An arginine on a helix of Cas2, a CRISPR-associated endoribonuclease from an unclassified Bradyrhizobium, offers a binder a positive charge, a long aliphatic stem and an accessible backbone. The starting nanobody (VHH) touches all three. Structures and binding changes alike are computed predictions, not measurements.

Target sequence: MAHYLASYDLHRVRLRNRHAMVYKLQSWGATRVLESVWVFNSDLSVSQLREELLAASETGDAFVLFELQPESLWACEKWLTRLEASFGKSVVA

Starting nanobody: QVQLQESGGGLVQAGGSLRLSCAASGSDVSRADGTWYRQAPGKQREWVATMDKKGNTDYASSVEGRFTLSRDNAKNTVYLQMNSLKPEDTAVYYCNLDYDYRFYWGQGTQVTVSS

Modelled complex:
Amino acid sequence: MAHYLASYDLHRVRLRNRHAMVYKLQSWGATRVLESVWVFNSDLSVSQLREELLAASETGDAFVLFELQPESLWACEKWLTRLEASFGKSVVA
Amino acid sequence: QVQLQESGGGLVQAGGSLRLSCAASGSDVSRADGTWYRQAPGKQREWVATMDKKGNTDYASSVEGRFTLSRDNAKNTVYLQMNSLKPEDTAVYYCNLDYDYRFYWGQGTQVTVSS
């Protein structure tokens, strides 16, 4: 089980164009931490996750996917309890 | 805690209408994105319609012109008005609420459209 961060920049901004990406991330149990930034845990590799995001994307969309290490440092400007839940310093959901 | 309860499903003749409700507690639907999905037997769950927190709406092409989203902030409820129903609309309908950077699902409500 590895920690991941995903972020996207969608070419088309209408709601019909982003529902697939949102649905895919929700299907992984991802937590939205910013409008287009999500964190989650998965047993899939970064390569496998990339393929699934690509299938949910449209021509012109961009996304990035990072595997986070247990020792990775993090900070936030705004009090996102979801980051704490994902990285172990918050109330367990 | 946010909880969602869908209601308003049932059996209806083709050409008929139903209104689905998604009543939320522990949240504020005026500050949430509300989405309806549906799942027919043997098929993957598909997107039906979304209303974002600003009130913009969009619909799947298969339902556009027949289905309308609305919300009632006083009742903390999102509605899906379904007109001109077709047998192809038969499915379990699920409400999804994206609120305060979390998402929530209801248990679903069955819609069956007879020919």
């Amino acid at each position: 089980m590895a920690h991941y961060l995903a972020s996207y920049d969608l070419h088309r901004v209408r709601l019909r164009n982003r529902h697939a990406m949102v649905y895919k991330l929700q299907s992984w149990g991802a937590t939205r931490v910013l409008e287009s930034v999500w964190v989650f845990n998965s047993d899939l590799s970064v390569s496998q996750l990339r393929e699934e995001l690509l299938a949910a994307s449209e021509t012109g969309d961009a996304f990035v996917l990072f595997e986070l290490q247990p020792e990775s440092l993090w900070a936030c400007e705004k009090w996102l309890t979801r980051l704490e839940a994902s990285f172990g310093k918050s109330v367990v959901a | 805690q946010v909880q969602l309860q869908e209601s308003g499903g049932g059996l209806v003749q083709a050409g008929g209408s139903l209104r689905l409700s998604c009543a939320a507690s522990g949240s504020d639907v005026s500050r949430a994105d509300g989405t309806w999905y549906r799942q027919a037997p043997g098929k993957q769950r598909e997107w039906v319609a979304t209303m974002d927190k600003k009130g913009n709406t969009d619909y799947a092409s298969s339902v556009e012109g027949r289905f309308t989203l609305s919300r009632d902030n006083a009742k903390n409820t999102v509605y899906l008005q379904m007109n001109s129903l077709k047998p192809e609309d038969t499915a379990v309908y699920y409400c999804n609420l994206d609120y305060d950077y979390r998402f929530y699902w209801g248990q679903g409500t069955q819609v069956t459209v007879s020919s």

Numbering is sequential along each chain and follows no antibody scheme. The target arginine, R16, meets binder residues W47, D58, Y59 and E64, while its neighbour L15 rests against binder T50, D52 and D58. Framework residues Y37, R45 and W105 surround target Y23, and CDR3 reaches target Q26, G29, R32, V33 and R82. Each mutant is built from and compared with the template, the best design so far.

For D58N/Y59E, predicted binding is greatly weakened relative to the template. In CDR2, D58 forms a salt bridge with target R16 and a hydrogen bond to its backbone, while Y59 bonds to R16 through its own backbone. The mutant cannot be placed reliably. An acid at 59 apparently does not replace the one at 58, though this mutant does not separate the edits.

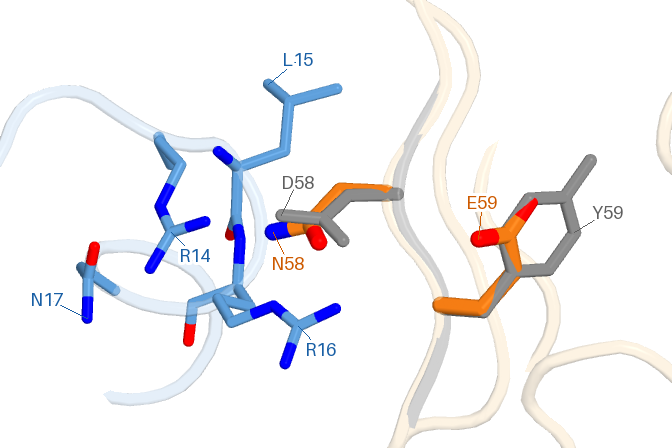
D58N/Y59E overlaid on the template's pose, with old side chains in gray, new ones in orange, and target R14, L15, R16 and N17 in blue. These views use one predicted model apiece and draw its polar contacts as dashes; some don't hold up in repeat predictions, and the text doesn't count them.

Scoring of N96S places its predicted binding far below the template's. N96, in CDR3, hydrogen-bonds to target Q26, and no dependable complex emerges with serine. The shorter side chain may fail to reach the glutamine.

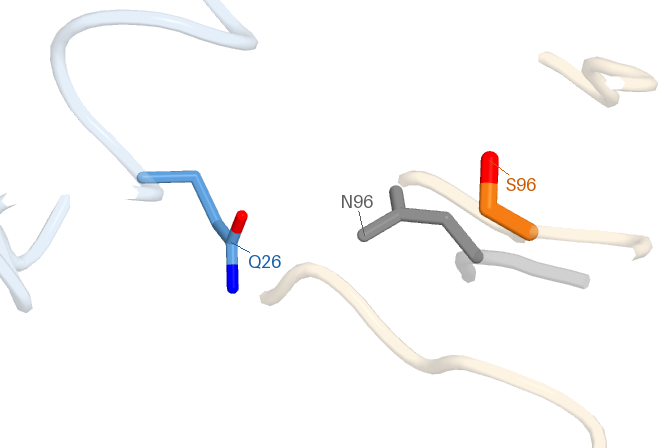
N96S beside target Q26.

Against the target, Y59S is expected to make an essentially unchanged binder. Serine keeps the backbone hydrogen bond to target R16, which plausibly explains why the ring is dispensable. Binder W47 gains contact with target L15, but the edit is not retained.

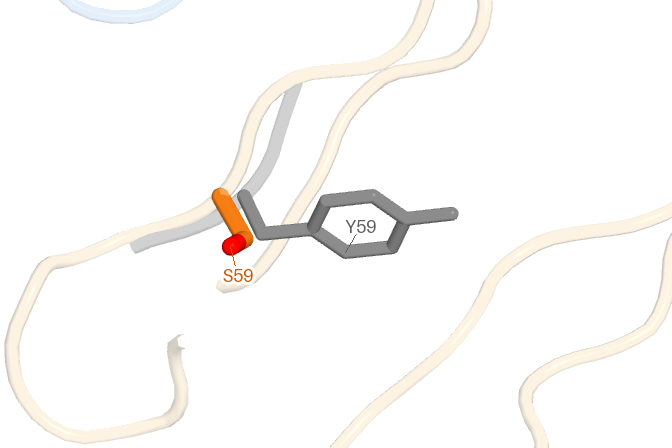
Y59S, with no target residue close enough to be drawn.

With F103L, modelled binding is much weaker than the template's. The CDR3 phenylalanine lies against target Q26 and G29, whereas the leucine mutant has no well-defined binding mode. Leucine is also hydrophobic, so the flat ring may be what matters.

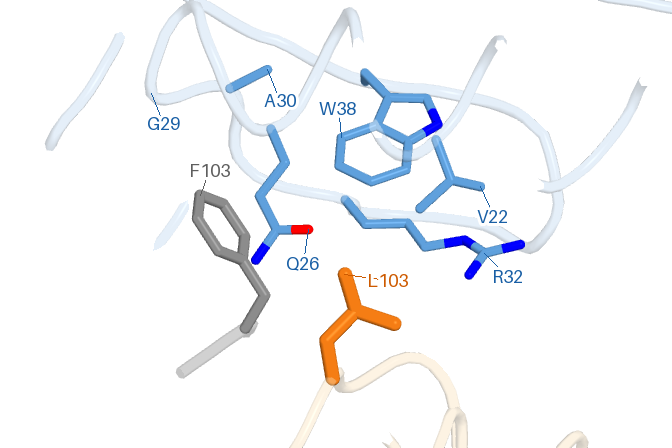
F103L near target Q26, G29, A30 and W38.

The prediction for F103I likewise falls far below the template. A β-branched side chain replaces the ring that covers target Q26 and G29, and the placement becomes uncertain, again suggesting that hydrophobicity alone is insufficient.

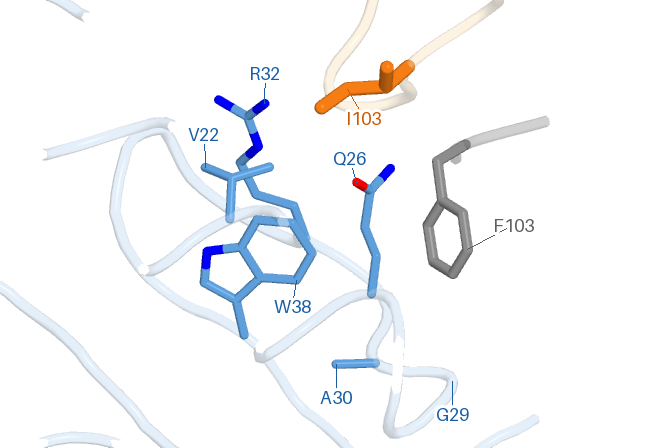
F103I near target Q26, G29, A30 and W38.

F103Y makes for a better predicted binder. Tyrosine stays against target Q26, trades G29 for A30 and W38, and hydrogen-bonds to the A30 backbone. Binder W105 also gains a hydrogen bond to Q26. The added hydroxyl probably anchors the ring at the loop following the target helix. This mutant becomes the template.

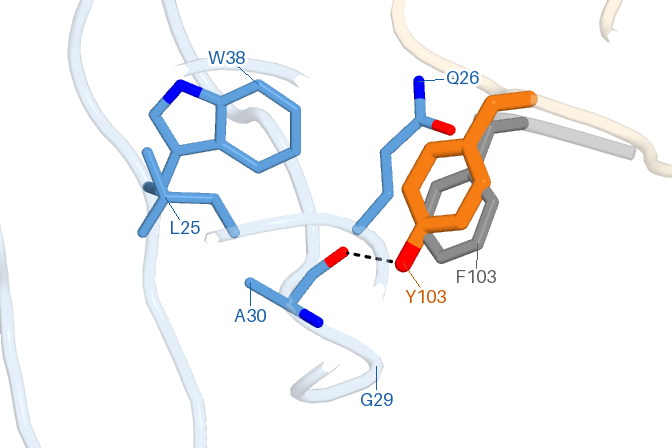
F103Y among target L25, Q26, G29, A30 and W38.

For D58R/Y103N, computed binding is sharply weakened. In the template, D58 pairs with target R14 and R16, so arginine would put positive charge beside positive charge. Asparagine at 103 removes the ring that meets target Q26, A30 and W38. Either edit could explain why no reliable complex is found.

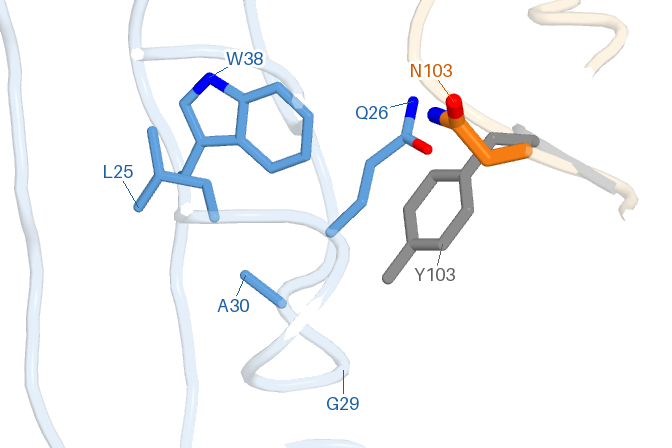
Y103N overlaid on the template's pose, near target Q26, A30 and W38.

Scoring of R31S/Y103F leaves predicted binding about level with the template. Position 31, in CDR1, has no persistent target contact before or after. F103 keeps target Q26 but loses A30 and W38. Elsewhere, binder D98 gains a hydrogen bond to target Q26, and binder D100 loses its backbone bond to target R82 while gaining a salt bridge with R32. Binder Y101 leaves target R32 and L34. The new polar contacts may offset the missing hydroxyl, but neither edit is carried forward.

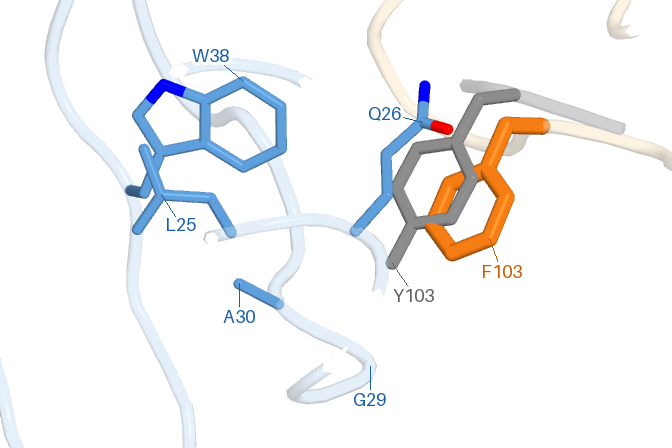
Y103F near target Q26, G29, A30 and W38.

T57I is predicted to give a binder of about the same strength. Threonine and isoleucine at this CDR2 position both only graze target L15, so the extra hydrophobicity probably has little to act on. Binder W47 picks up contact with L15, and the template stays as it is.

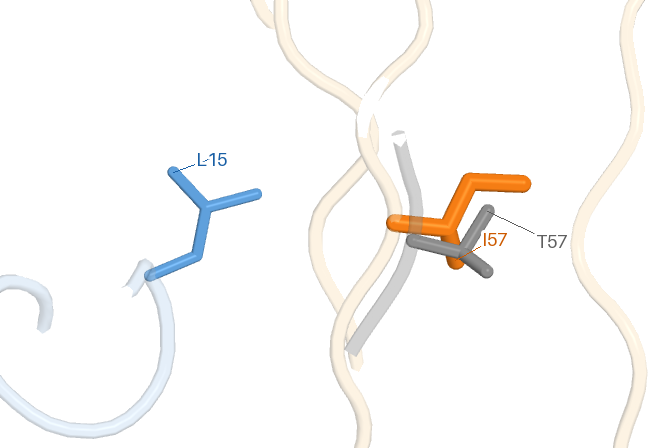
T57I beside target L15.

With D98E/R102D, predicted binding improves on the template. In CDR3, the longer E98 keeps the salt bridge with target R32 and adds a hydrogen bond to Q26. At 102, a positive charge close to target R82 gives way to a salt bridge with it. Binder Y101 also gains contact with target V33 and a hydrogen bond to the E35 backbone. Both edits suit this basic surface, and neither can be credited alone. Both join Y103 in the new template.

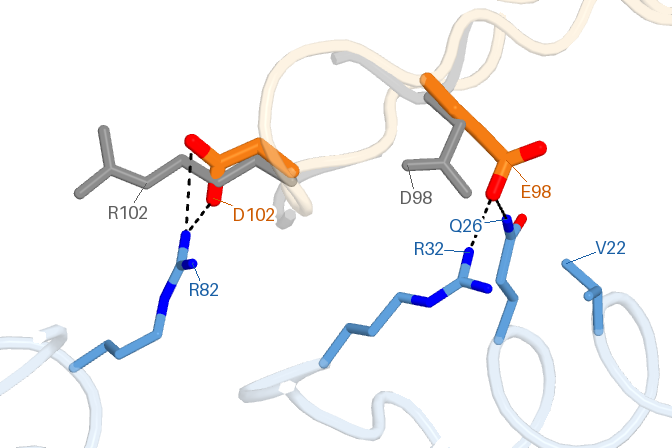
D98E/R102D with target V22, Q26, R32 and R82.

On its own, D58N ranks far below the template in predicted binding. Asparagine still touches target L15 but loses the salt bridge, hydrogen bond and packing with R16. Binder T50 shifts from target L15 to H19, and binder D52 also leaves L15. Because the amide is nearly the size of the acid, the carboxylate appears to be what holds CDR2 in position.

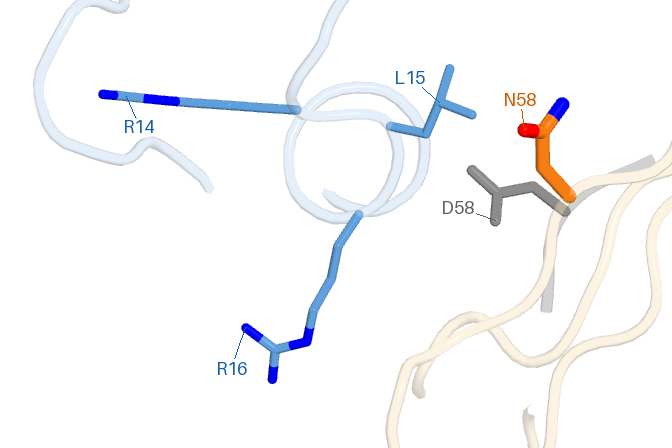
D58N beside target R14, L15 and R16.

Against the target, Y103F now makes for a much worse predicted binder. The hydroxyl's likely bond to the target A30 backbone is no longer possible, and the complex becomes uncertain. The same reversion is tolerated alongside R31S in the template with D98 and R102, so its cost seems to depend on the surrounding sequence. The contacts do not establish why.

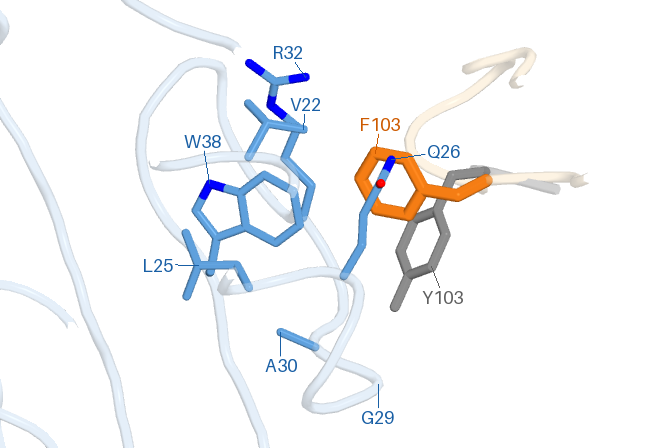
Y103F with target Q26, A30, R32 and W38.

For E98M/Y103V, modelled binding drops steeply, and no trustworthy placement remains. Methionine lacks the carboxylate that engages target R32 and Q26, while valine lacks the ring and hydroxyl that reach A30 and W38. Both losses may contribute.

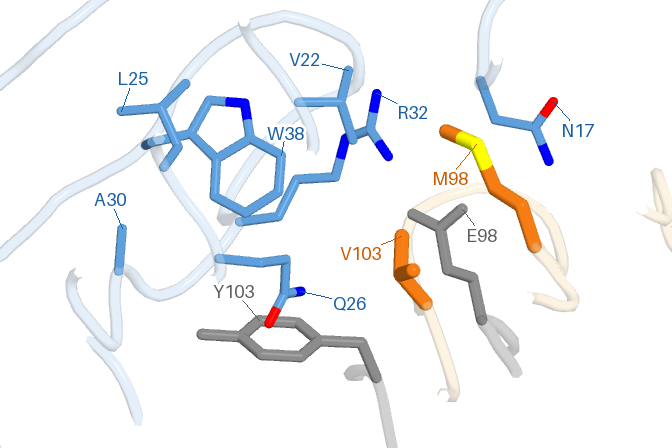
E98M/Y103V near target Q26, A30, R32 and W38.

Scoring of Y103R puts expected binding far below the template's, with the binder's position unresolved. Arginine can donate hydrogen bonds, but it probably cannot reproduce the fit of a rigid aromatic ring against target Q26, A30 and W38.

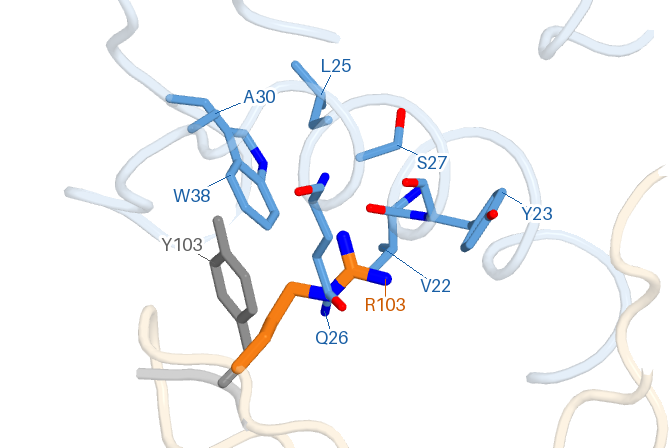
Y103R overlaid on the template's pose, near target Y23, Q26, A30 and W38.

D100G leaves the binder's predicted strength largely unchanged. In this template, D100 of CDR3 only brushes target W79 and R82, and glycine only skims R32, so there seems little to lose. Binder D33 gains a salt bridge with target R18, and the binder's Y101 backbone bonds to R82, without a clear net benefit. The edit is not kept.

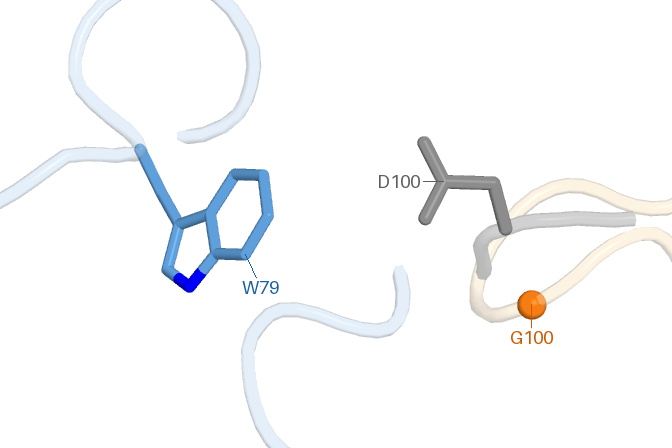
D100G beside target W79.

With D52Y, computed binding is greatly weakened. D52 in CDR2 sits against target L15, whereas tyrosine makes only glancing contact with L15 and H19. Binder T50 moves from L15 to H19, and binder D58 loses its packing and hydrogen bond with target R16. The bulky ring probably displaces the loop.

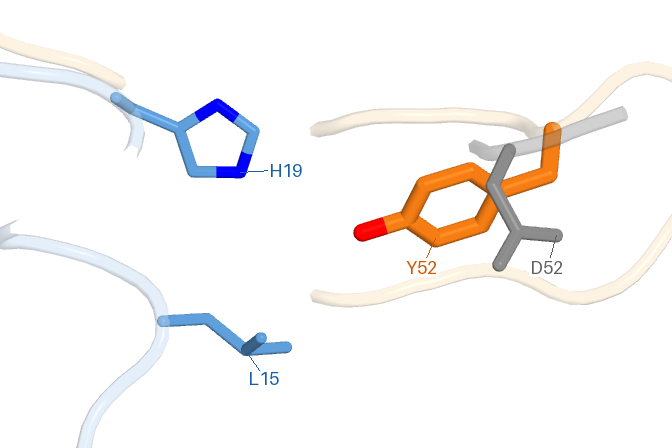
D52Y with target L15 and H19.

The prediction for Y101N/Y103D lies far below the template. Binder Y101 spreads over target R32, V33, L34, E35 and W79 and bonds to the E35 backbone, much as Y103 does at A30. Small polar side chains presumably cannot cover these surfaces, and the mutant has no dependable placement. The share of each edit is unknown.

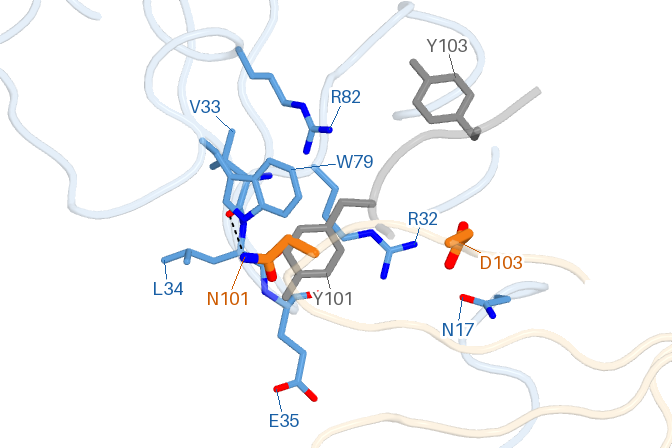
Y101N/Y103D with target R32, V33, L34, E35, W79 and R82.

The best design overall is D98E/R102D/F103Y. Its predicted binding is far better than that of the starting nanobody, and its modelled interface is moderately confident.

Final nanobody: QVQLQESGGGLVQAGGSLRLSCAASGSDVSRADGTWYRQAPGKQREWVATMDKKGNTDYASSVEGRFTLSRDNAKNTVYLQMNSLKPEDTAVYYCNLEYDYDYYWGQGTQVTVSS

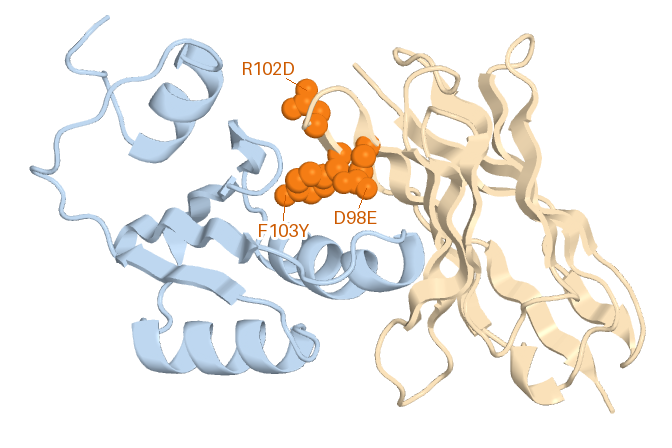
The final complex, with the target in pale blue, the binder in pale orange, and the D98E/R102D/F103Y side chains as orange spheres.

The predictions favor a binder that meets this target's arginines with acids: D58 at R16, supported by E64, and the jointly introduced E98 and D102 at R32 and R82. They favor an aromatic ring at 103, preferably tyrosine, to lie against target Q26 and W38 and bond to the A30 backbone. They also favor asparagine at 96 for target Q26 and a compact residue at 52 beside target L15. Binder Y101 and the framework around target Y23 supply further packing, though neither is tested alone. Binder positions 57, 59 and 100 tolerate the edits tried. The changes to avoid are neutralizing 58, shortening 96, adding bulk at 52, and replacing the ring at 103 with an aliphatic or charged side chain.